Mutating a minibinder against an AraC family transcriptional regulator

Target, an AraC family regulator from Enterobacterales: MKVSKMEQSRMFITSIIILLERYIKQPISIINLIDKTGYSRWYVQRRFCSLTGMSMKSYIRSRKMTEAAKVLLSTDRKVLDIAVEYGYPEQQSFCRVFKNHYGVSPTTFRKANTPRDELWMSAEKLLVKFKSSDKSIS

Starting binder: SSKTEEALIKLTEEATEKVLTTKLSDRDVLAVVLLILKADRLLEKAQDKNEGNSQEEIIDLAEEMTKVVKKIFGDQ

The predicted pose of the binder on its target:
Amino acid sequence: MKVSKMEQSRMFITSIIILLERYIKQPISIINLIDKTGYSRWYVQRRFCSLTGMSMKSYIRSRKMTEAAKVLLSTDRKVLDIAVEYGYPEQQSFCRVFKNHYGVSPTTFRKANTPRDELWMSAEKLLVKFKSSDKSIS
Amino acid sequence: SSKTEEALIKLTEEATEKVLTTKLSDRDVLAVVLLILKADRLLEKAQDKNEGNSQEEIIDLAEEMTKVVKKIFGDQ
Repeated sequence: MKVSKMEQSRMFITSIIILLERYIKQPISIINLIDKTGYSRWYVQRRFCSLTGMSMKSYIRSRKMTEAAKVLLSTDRKVLDIAVEYGYPEQQSFCRVFKNHYGVSPTTFRKANTPRDELWMSAEKLLVKFKSSDKSIS
Repeated sequence: SSKTEEALIKLTEEATEKVLTTKLSDRDVLAVVLLILKADRLLEKAQDKNEGNSQEEIIDLAEEMTKVVKKIFGDQ
């Protein structure tokens, strides 16, 4: 029996997402690690987008905004400290990206105390599309 | 020769499932994931245009995958 193209795509996407989640704050390190596999970074980025419908950069950004929202709601950490943790050296840049994602500033988001989890991105949400299906029903 | 490709595919599927279901150190996760990606790359090459050198690489990688999987997951 031969493995389908869907199963090979699942193995590729799962592996890339595992790397992205483990190294979300250090994307340069991820690209360097992928180079050791014999894949070019252009091929990996193109294939990721083709399979998922979003760029790796957009996925990373959405994941960072999701984790930042969780930290804003569960702690009283300063917005600047959160911004730096997620790779934004200036608070203004972080706040702009956060507002584009959630429609409000981080300070307003924390005050409202509304999770907006319909806007959260997770590895599970993306991987459900590639879930290995058991065809036992048919 | 297609038997060696099928063996690598099956090992790679097993490794993928184990990484998802086992709590591992970052070093061990990285080691297994890099092998999975190398296997995906090699199998893609074999599917496009098959040359004799690909078969030897497939066998070597299958052996390496088996050793790494046993080392990381086999001592329970």

The site comprises helical target residues between Glu7 and Tyr43, plus loop residues Met1, Val3, Gly38 and Tyr39. The binder meets it with helices 1 and 2. All structures and outcomes here are computed, and none has been checked by experiment. Mutations are always in the binder, and the starting sequence is the first running best.

1. Q: Determine whether T12V+K38V retains, exceeds or falls short of the running best's predicted binding. A: It falls short. Binder Thr12 in helix 1 rests against target Met11, while Lys38 in helix 2 grazes target Lys36 and Thr37. Both mutations remove polar groups, but the variant cannot be placed reliably, so no new contacts can explain the loss.

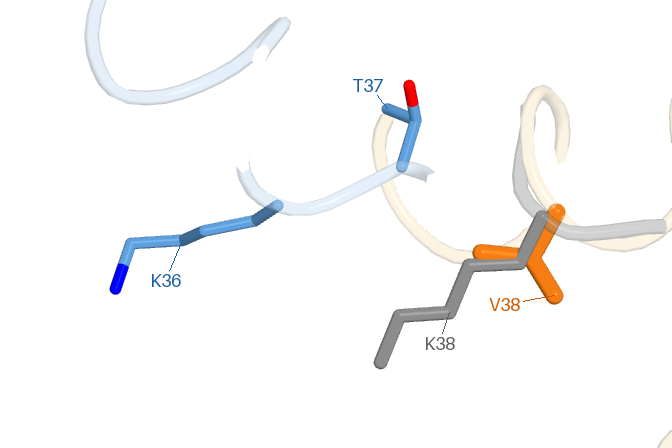
K38V near target Lys36 and Thr37, with the old side chain gray, the new one orange and target residues blue. Here and below, any dashes link polar atoms that lie close in one sampled model; the text counts only contacts that most of the models share.

2. Q: Claim: E6K and the running best are predicted to bind about equally. True or false? A: True. Binder Glu6 in helix 1 only brushes target Met1 and Lys2, and lysine finds no lasting partner. Reversing the charge probably matters little at this fringe.

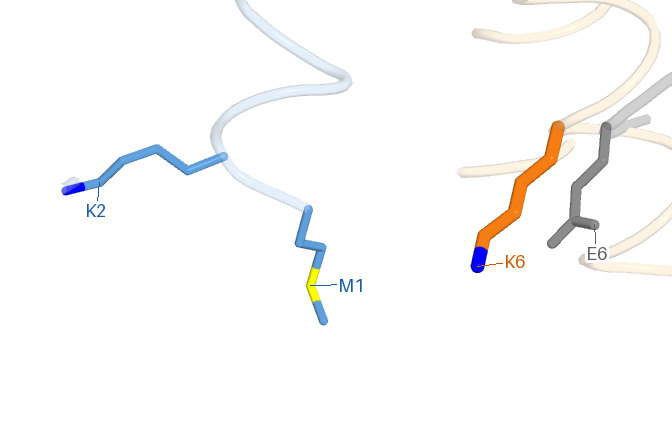
E6K near target Met1 and Lys2.

3. Q: Assess whether E44W damages predicted binding. A: It doesn't; binding is stable. Binder Glu44 in helix 2 hydrogen-bonds to target Tyr43, whereas tryptophan merely skims Gln8 and Tyr43. That bond appears dispensable, and the large ring finds little to cover.

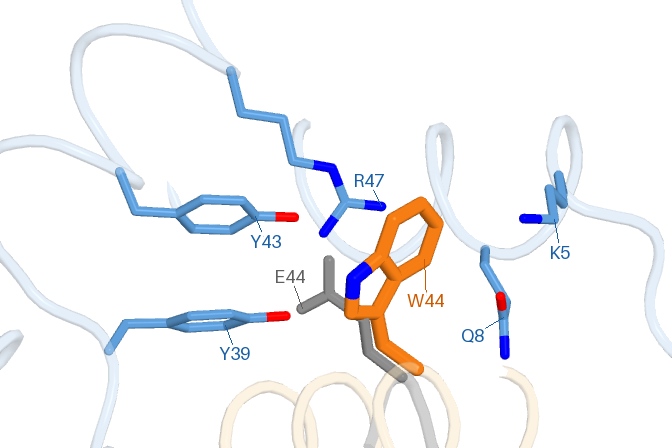
E44W with target Gln8, Tyr39 and Tyr43.

4. Q: Which direction does predicted binding move with I9F? A: Upward. Binder Ile9 in helix 1 lies against target Val3, and phenylalanine extends the contact to Glu7, Gln8 and Met11. The broader nonpolar face plausibly outweighs the loss of a backbone hydrogen bond between binder Arg41 and target Tyr39. This variant becomes the running best.

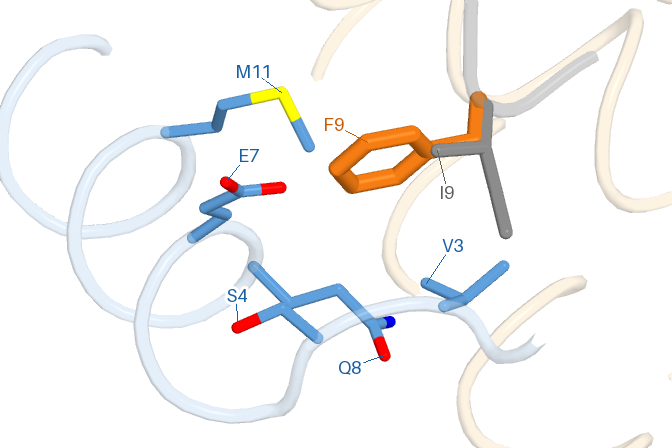
I9F among target Val3, Glu7, Gln8 and Met11.

5. Q: Does S1V+S25D retain, exceed or fall short of the running best's modelled binding? A: It retains it. At the binder's tip, Val1 settles against target Met1, which serine only grazed. In a loop, Asp25 gives up serine's faint contact with target Arg22 and forms no salt bridge. Binder Glu17 pairs with target Arg10, without net benefit.

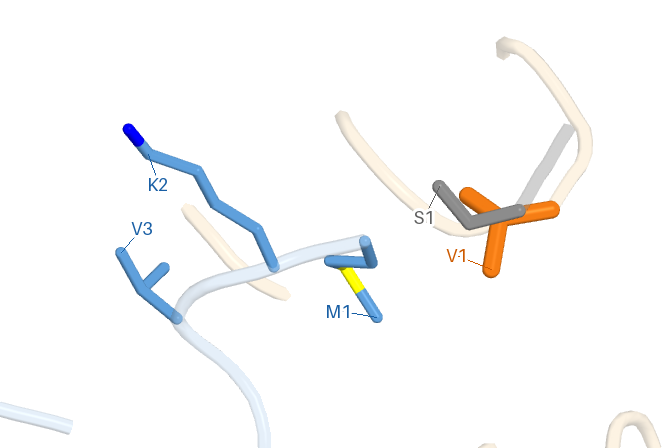
S1V beside target Met1, Lys2 and Val3.

6. Q: Claim: F9H is expected to bind about as well as the running best. True or false? A: False; it is expected to bind worse. Histidine keeps target Val3, Glu7 and Met11 but loses Gln8. Binder Arg41 and Glu44 gain hydrogen bonds to target Tyr39, yet these do not compensate. The patch seems to prefer a larger, less polar ring.

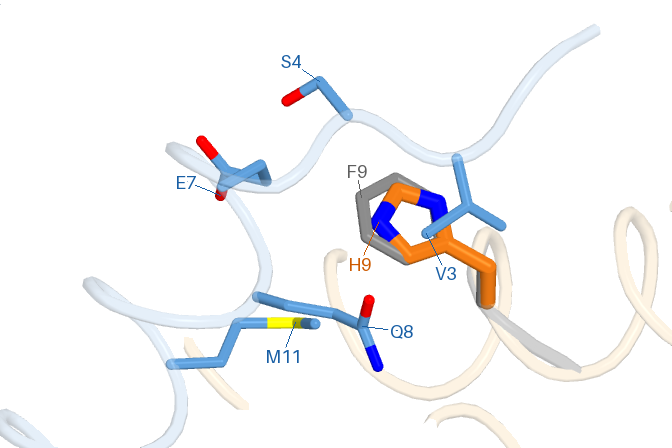
F9H among target Val3, Glu7, Gln8 and Met11.

7. Q: Assess whether V19H harms computed binding. A: It does; binding suffers. Valine and histidine both touch target Ile18 from helix 1, so the contacts do not explain the drop. A polar ring may be a poor match for that aliphatic side chain.

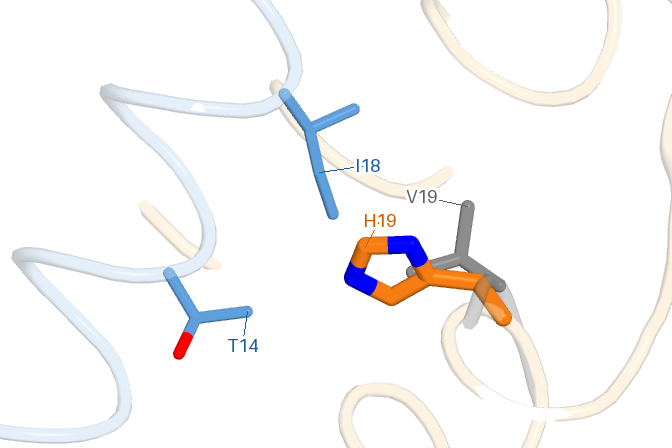
V19H near target Thr14 and Ile18.

8. Q: Which way does predicted binding go with L37F+L43I? A: Downward. In helix 2, binder Leu37 nestles among target Phe12, Ser15, Ile16 and Thr37, and phenylalanine also reaches Leu19 and Tyr39. Position 43 grazes target Gln8 either way. Polar contacts appear elsewhere, including binder Glu13 with target Arg10. The ring may crowd a pocket that leucine already fills, although L43I could also be responsible.

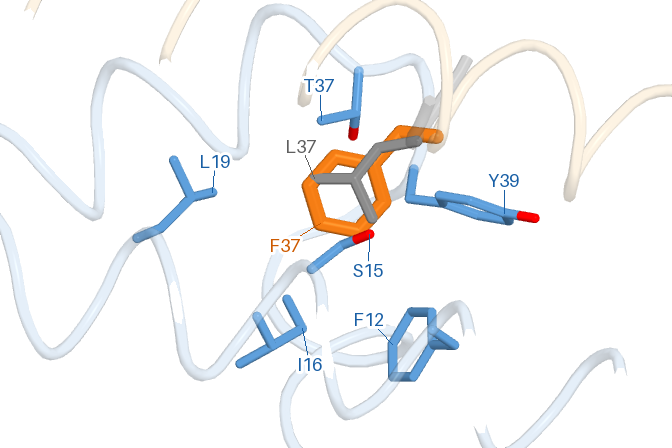
L37F surrounded by target Phe12, Ser15, Ile16, Leu19, Thr37 and Tyr39.

9. Q: Determine whether T12Y+E44D matches, beats or trails the running best in predicted binding. A: It trails. Binder Tyr12 keeps target Met11 and adds a hydrogen bond to the Gln8 backbone. Asp44 keeps glutamate's salt bridge to target Arg47, trading Tyr43 for Lys5, Gln8 and Tyr39. However, binder Phe9 loses target Glu7 and Gln8, and binder Gln47 loses its bond to that glutamine. The new contacts may displace better ones, though neither mutation is tested alone.

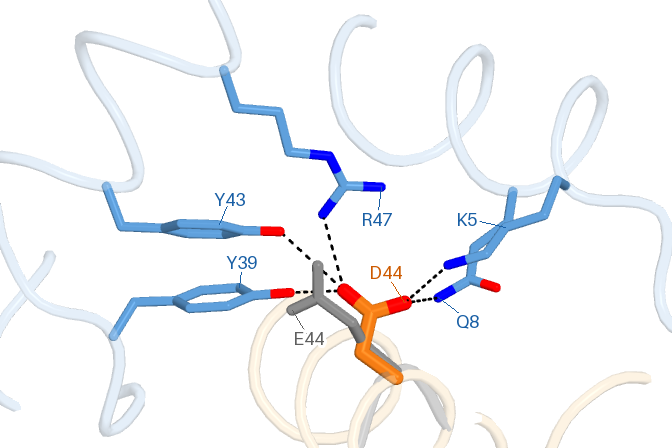
E44D with target Lys5, Gln8, Tyr39, Tyr43 and Arg47.

10. Q: Claim: K38E+R41S leaves predicted binding about the same. True or false? A: False; it is far worse. In helix 2, binder Lys38 leans on target Thr37, while Arg41 covers target Gly38 and Tyr39 and hydrogen-bonds to the Gly38 backbone. The variant yields no trustworthy arrangement. Serine is probably too short to replace arginine, and glutamate may suit this helix end poorly, but their effects cannot be separated.

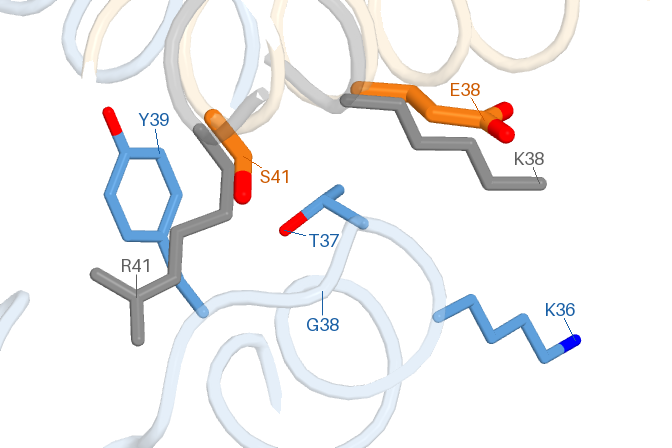
R41S and K38E near target Lys36, Thr37, Gly38 and Tyr39.

11. Q: Assess whether E13D+S25V hurts modelled binding. A: It doesn't; binding holds. Binder Glu13 in helix 1 sits near the like charge of target Glu7. The shorter aspartate instead pairs with target Arg10, as does binder Glu17, while Val25 loses serine's slight touch on target Arg22. Binder Phe9 and Gln47 both lose target Gln8, perhaps cancelling the electrostatic gain.

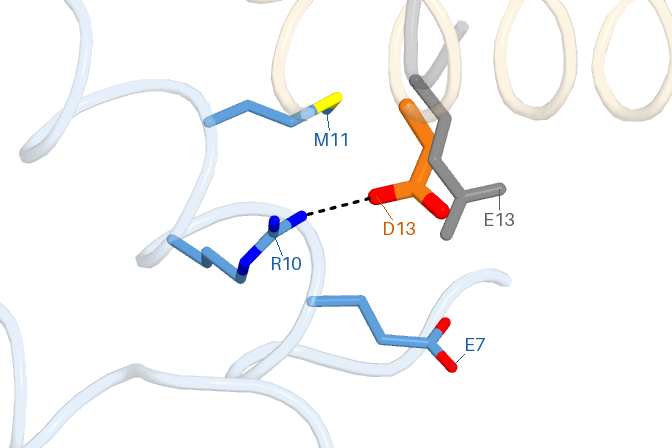
E13D with target Glu7, Arg10 and Met11.

12. Q: In which direction does E6D+T16L shift predicted binding? A: Upward. Binder Asp6 keeps glutamate's contact with target Met1 and adds a hydrogen bond to its backbone. Further along helix 1, Leu16 spans target Met11 and Thr14, where threonine reached only Thr14. Binder Ile36 also meets target Met11. Burying that methionine is a plausible cause, but either mutation may contribute. Both enter the running best.

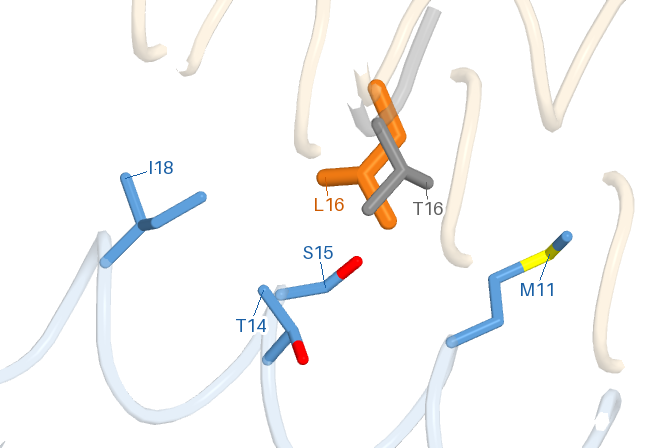
T16L against target Met11, Thr14, Ser15 and Ile18.

13. Q: Determine whether D40N retains, exceeds or falls short of the running best's computed binding. A: It exceeds it. In helix 2, asparagine gives up aspartate's salt bridge to target Arg47, keeps the hydrogen bond to Tyr39, and lies against Gln8, bonding to its backbone. Unlike a carboxylate, an amide can donate to a carbonyl, which may explain the gain. Binder Leu37 and Glu44 close onto target Tyr39, while contacts from binder Ile36 to target Met11 and binder Glu44 to target Tyr43 lapse. D40N joins the running best.

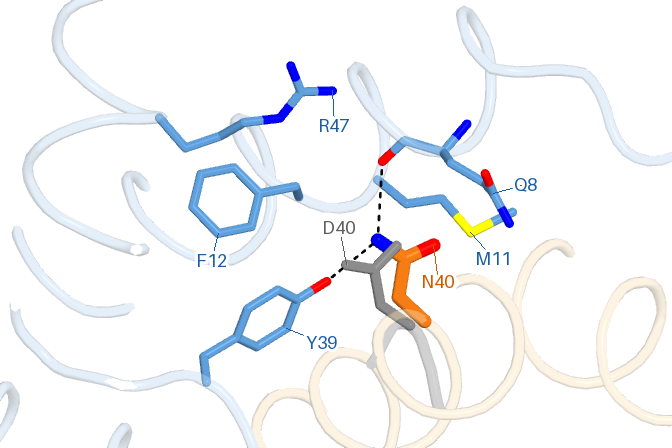
D40N with target Gln8, Met11, Phe12, Tyr39 and Arg47.

14. Q: Claim: Q55K and the running best have about equal predicted binding. True or false? A: True. Neither side chain keeps contact with the target from helix 3, so the added charge has no evident partner. Binder Asp6 loosens against target Met1 at no apparent cost.

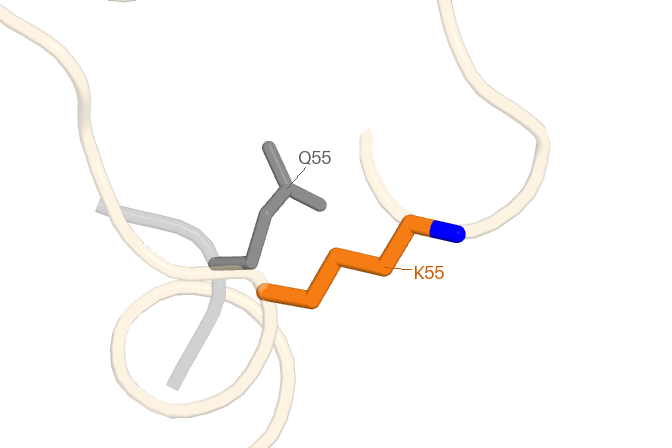
Q55K, with no target residue close enough to be drawn.

15. Q: Assess whether L30I+K38R weakens expected binding. A: It doesn't; binding is steady. In helix 2, Ile30 keeps leucine's contact with target Leu33 but loses Tyr23, and Arg38 rests on target Thr37 as lysine did. Binder Val33 gains target Ile18, while binder Leu24 loses its backbone bond to target Arg22. Both swaps preserve side-chain character, probably explaining the tolerance.

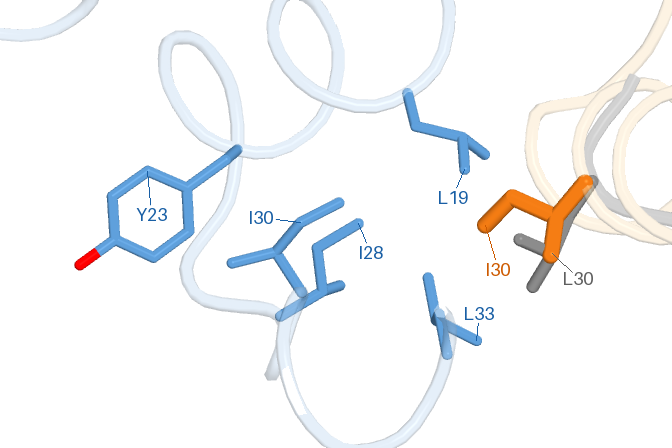
L30I near target Leu19, Tyr23 and Leu33.

16. Q: Which direction does modelled binding move with L34I? A: Nowhere; it stays flat. In helix 2, isoleucine retains target Leu33 and exchanges Thr37 for Lys36. Binder Val33 gains target Ile18 as binder Glu13 loses target Met11. The two isomers seem to cover this surface comparably.

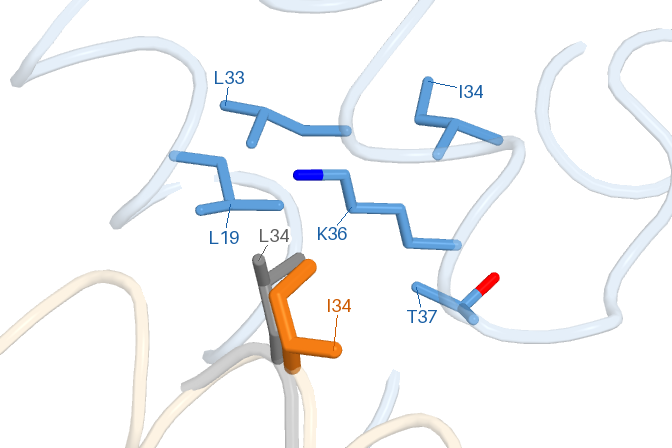
L34I with target Leu33, Lys36 and Thr37.

17. Q: Does V33A keep, surpass or fall below the running best's predicted binding? A: It keeps it. Binder Val33 in helix 2 touches target Ser15 and Leu19, and alanine holds only Leu19. Binder Asn40 picks up target Met11 while binder Glu13 loses it. Valine's extra bulk apparently contributes little.

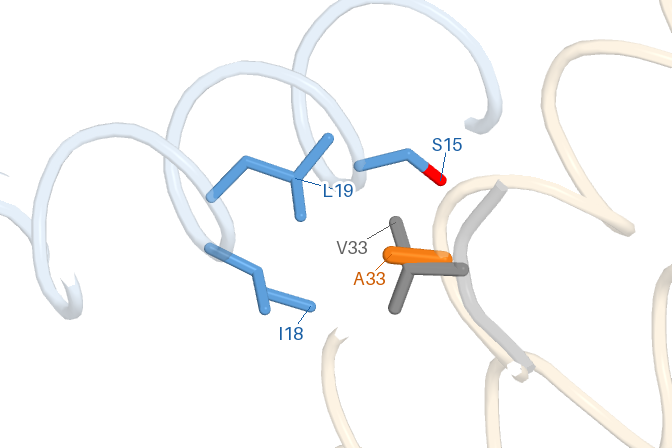
V33A near target Ser15, Ile18 and Leu19.

The overall best is design 13, carrying E6D+I9F+T16L+D40N. It has a confidently modelled interface and is predicted to bind far better than the start.

Final binder: SSKTEDALFKLTEEALEKVLTTKLSDRDVLAVVLLILKANRLLEKAQDKNEGNSQEEIIDLAEEMTKVVKKIFGDQ

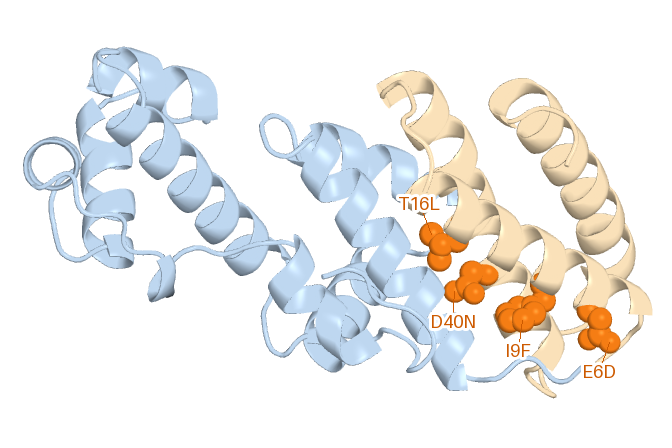
The final complex, with the target pale blue, the binder pale orange and side chains that differ from the start as orange spheres.

Against this target, the predictions favor nonpolar cover from binder helix 1: phenylalanine at 9 over target Val3, Glu7 and Met11, and valine rather than histidine at 19. Leu16 over target Met11 and Thr14 is favored together with Asp6 at the target's first residue. On binder helix 2, they favor aliphatic side chains at 30, 33, 34 and 37, a neutral amide at 40 for target Gln8 and Tyr39, and long basic side chains at 38 and 41 along target Thr37 to Tyr39. Binder positions 1, 13, 25, 30, 33, 34, 44 and 55 each tolerate at least one substitution.

The predictions argue against histidine at binder positions 9 or 19 and, most strongly, against K38E+R41S. Replacing binder Thr12 or enlarging Leu37 also warrants caution, though that evidence comes only from paired mutations. Extra contacts or salt bridges alone do not reliably improve predicted binding here.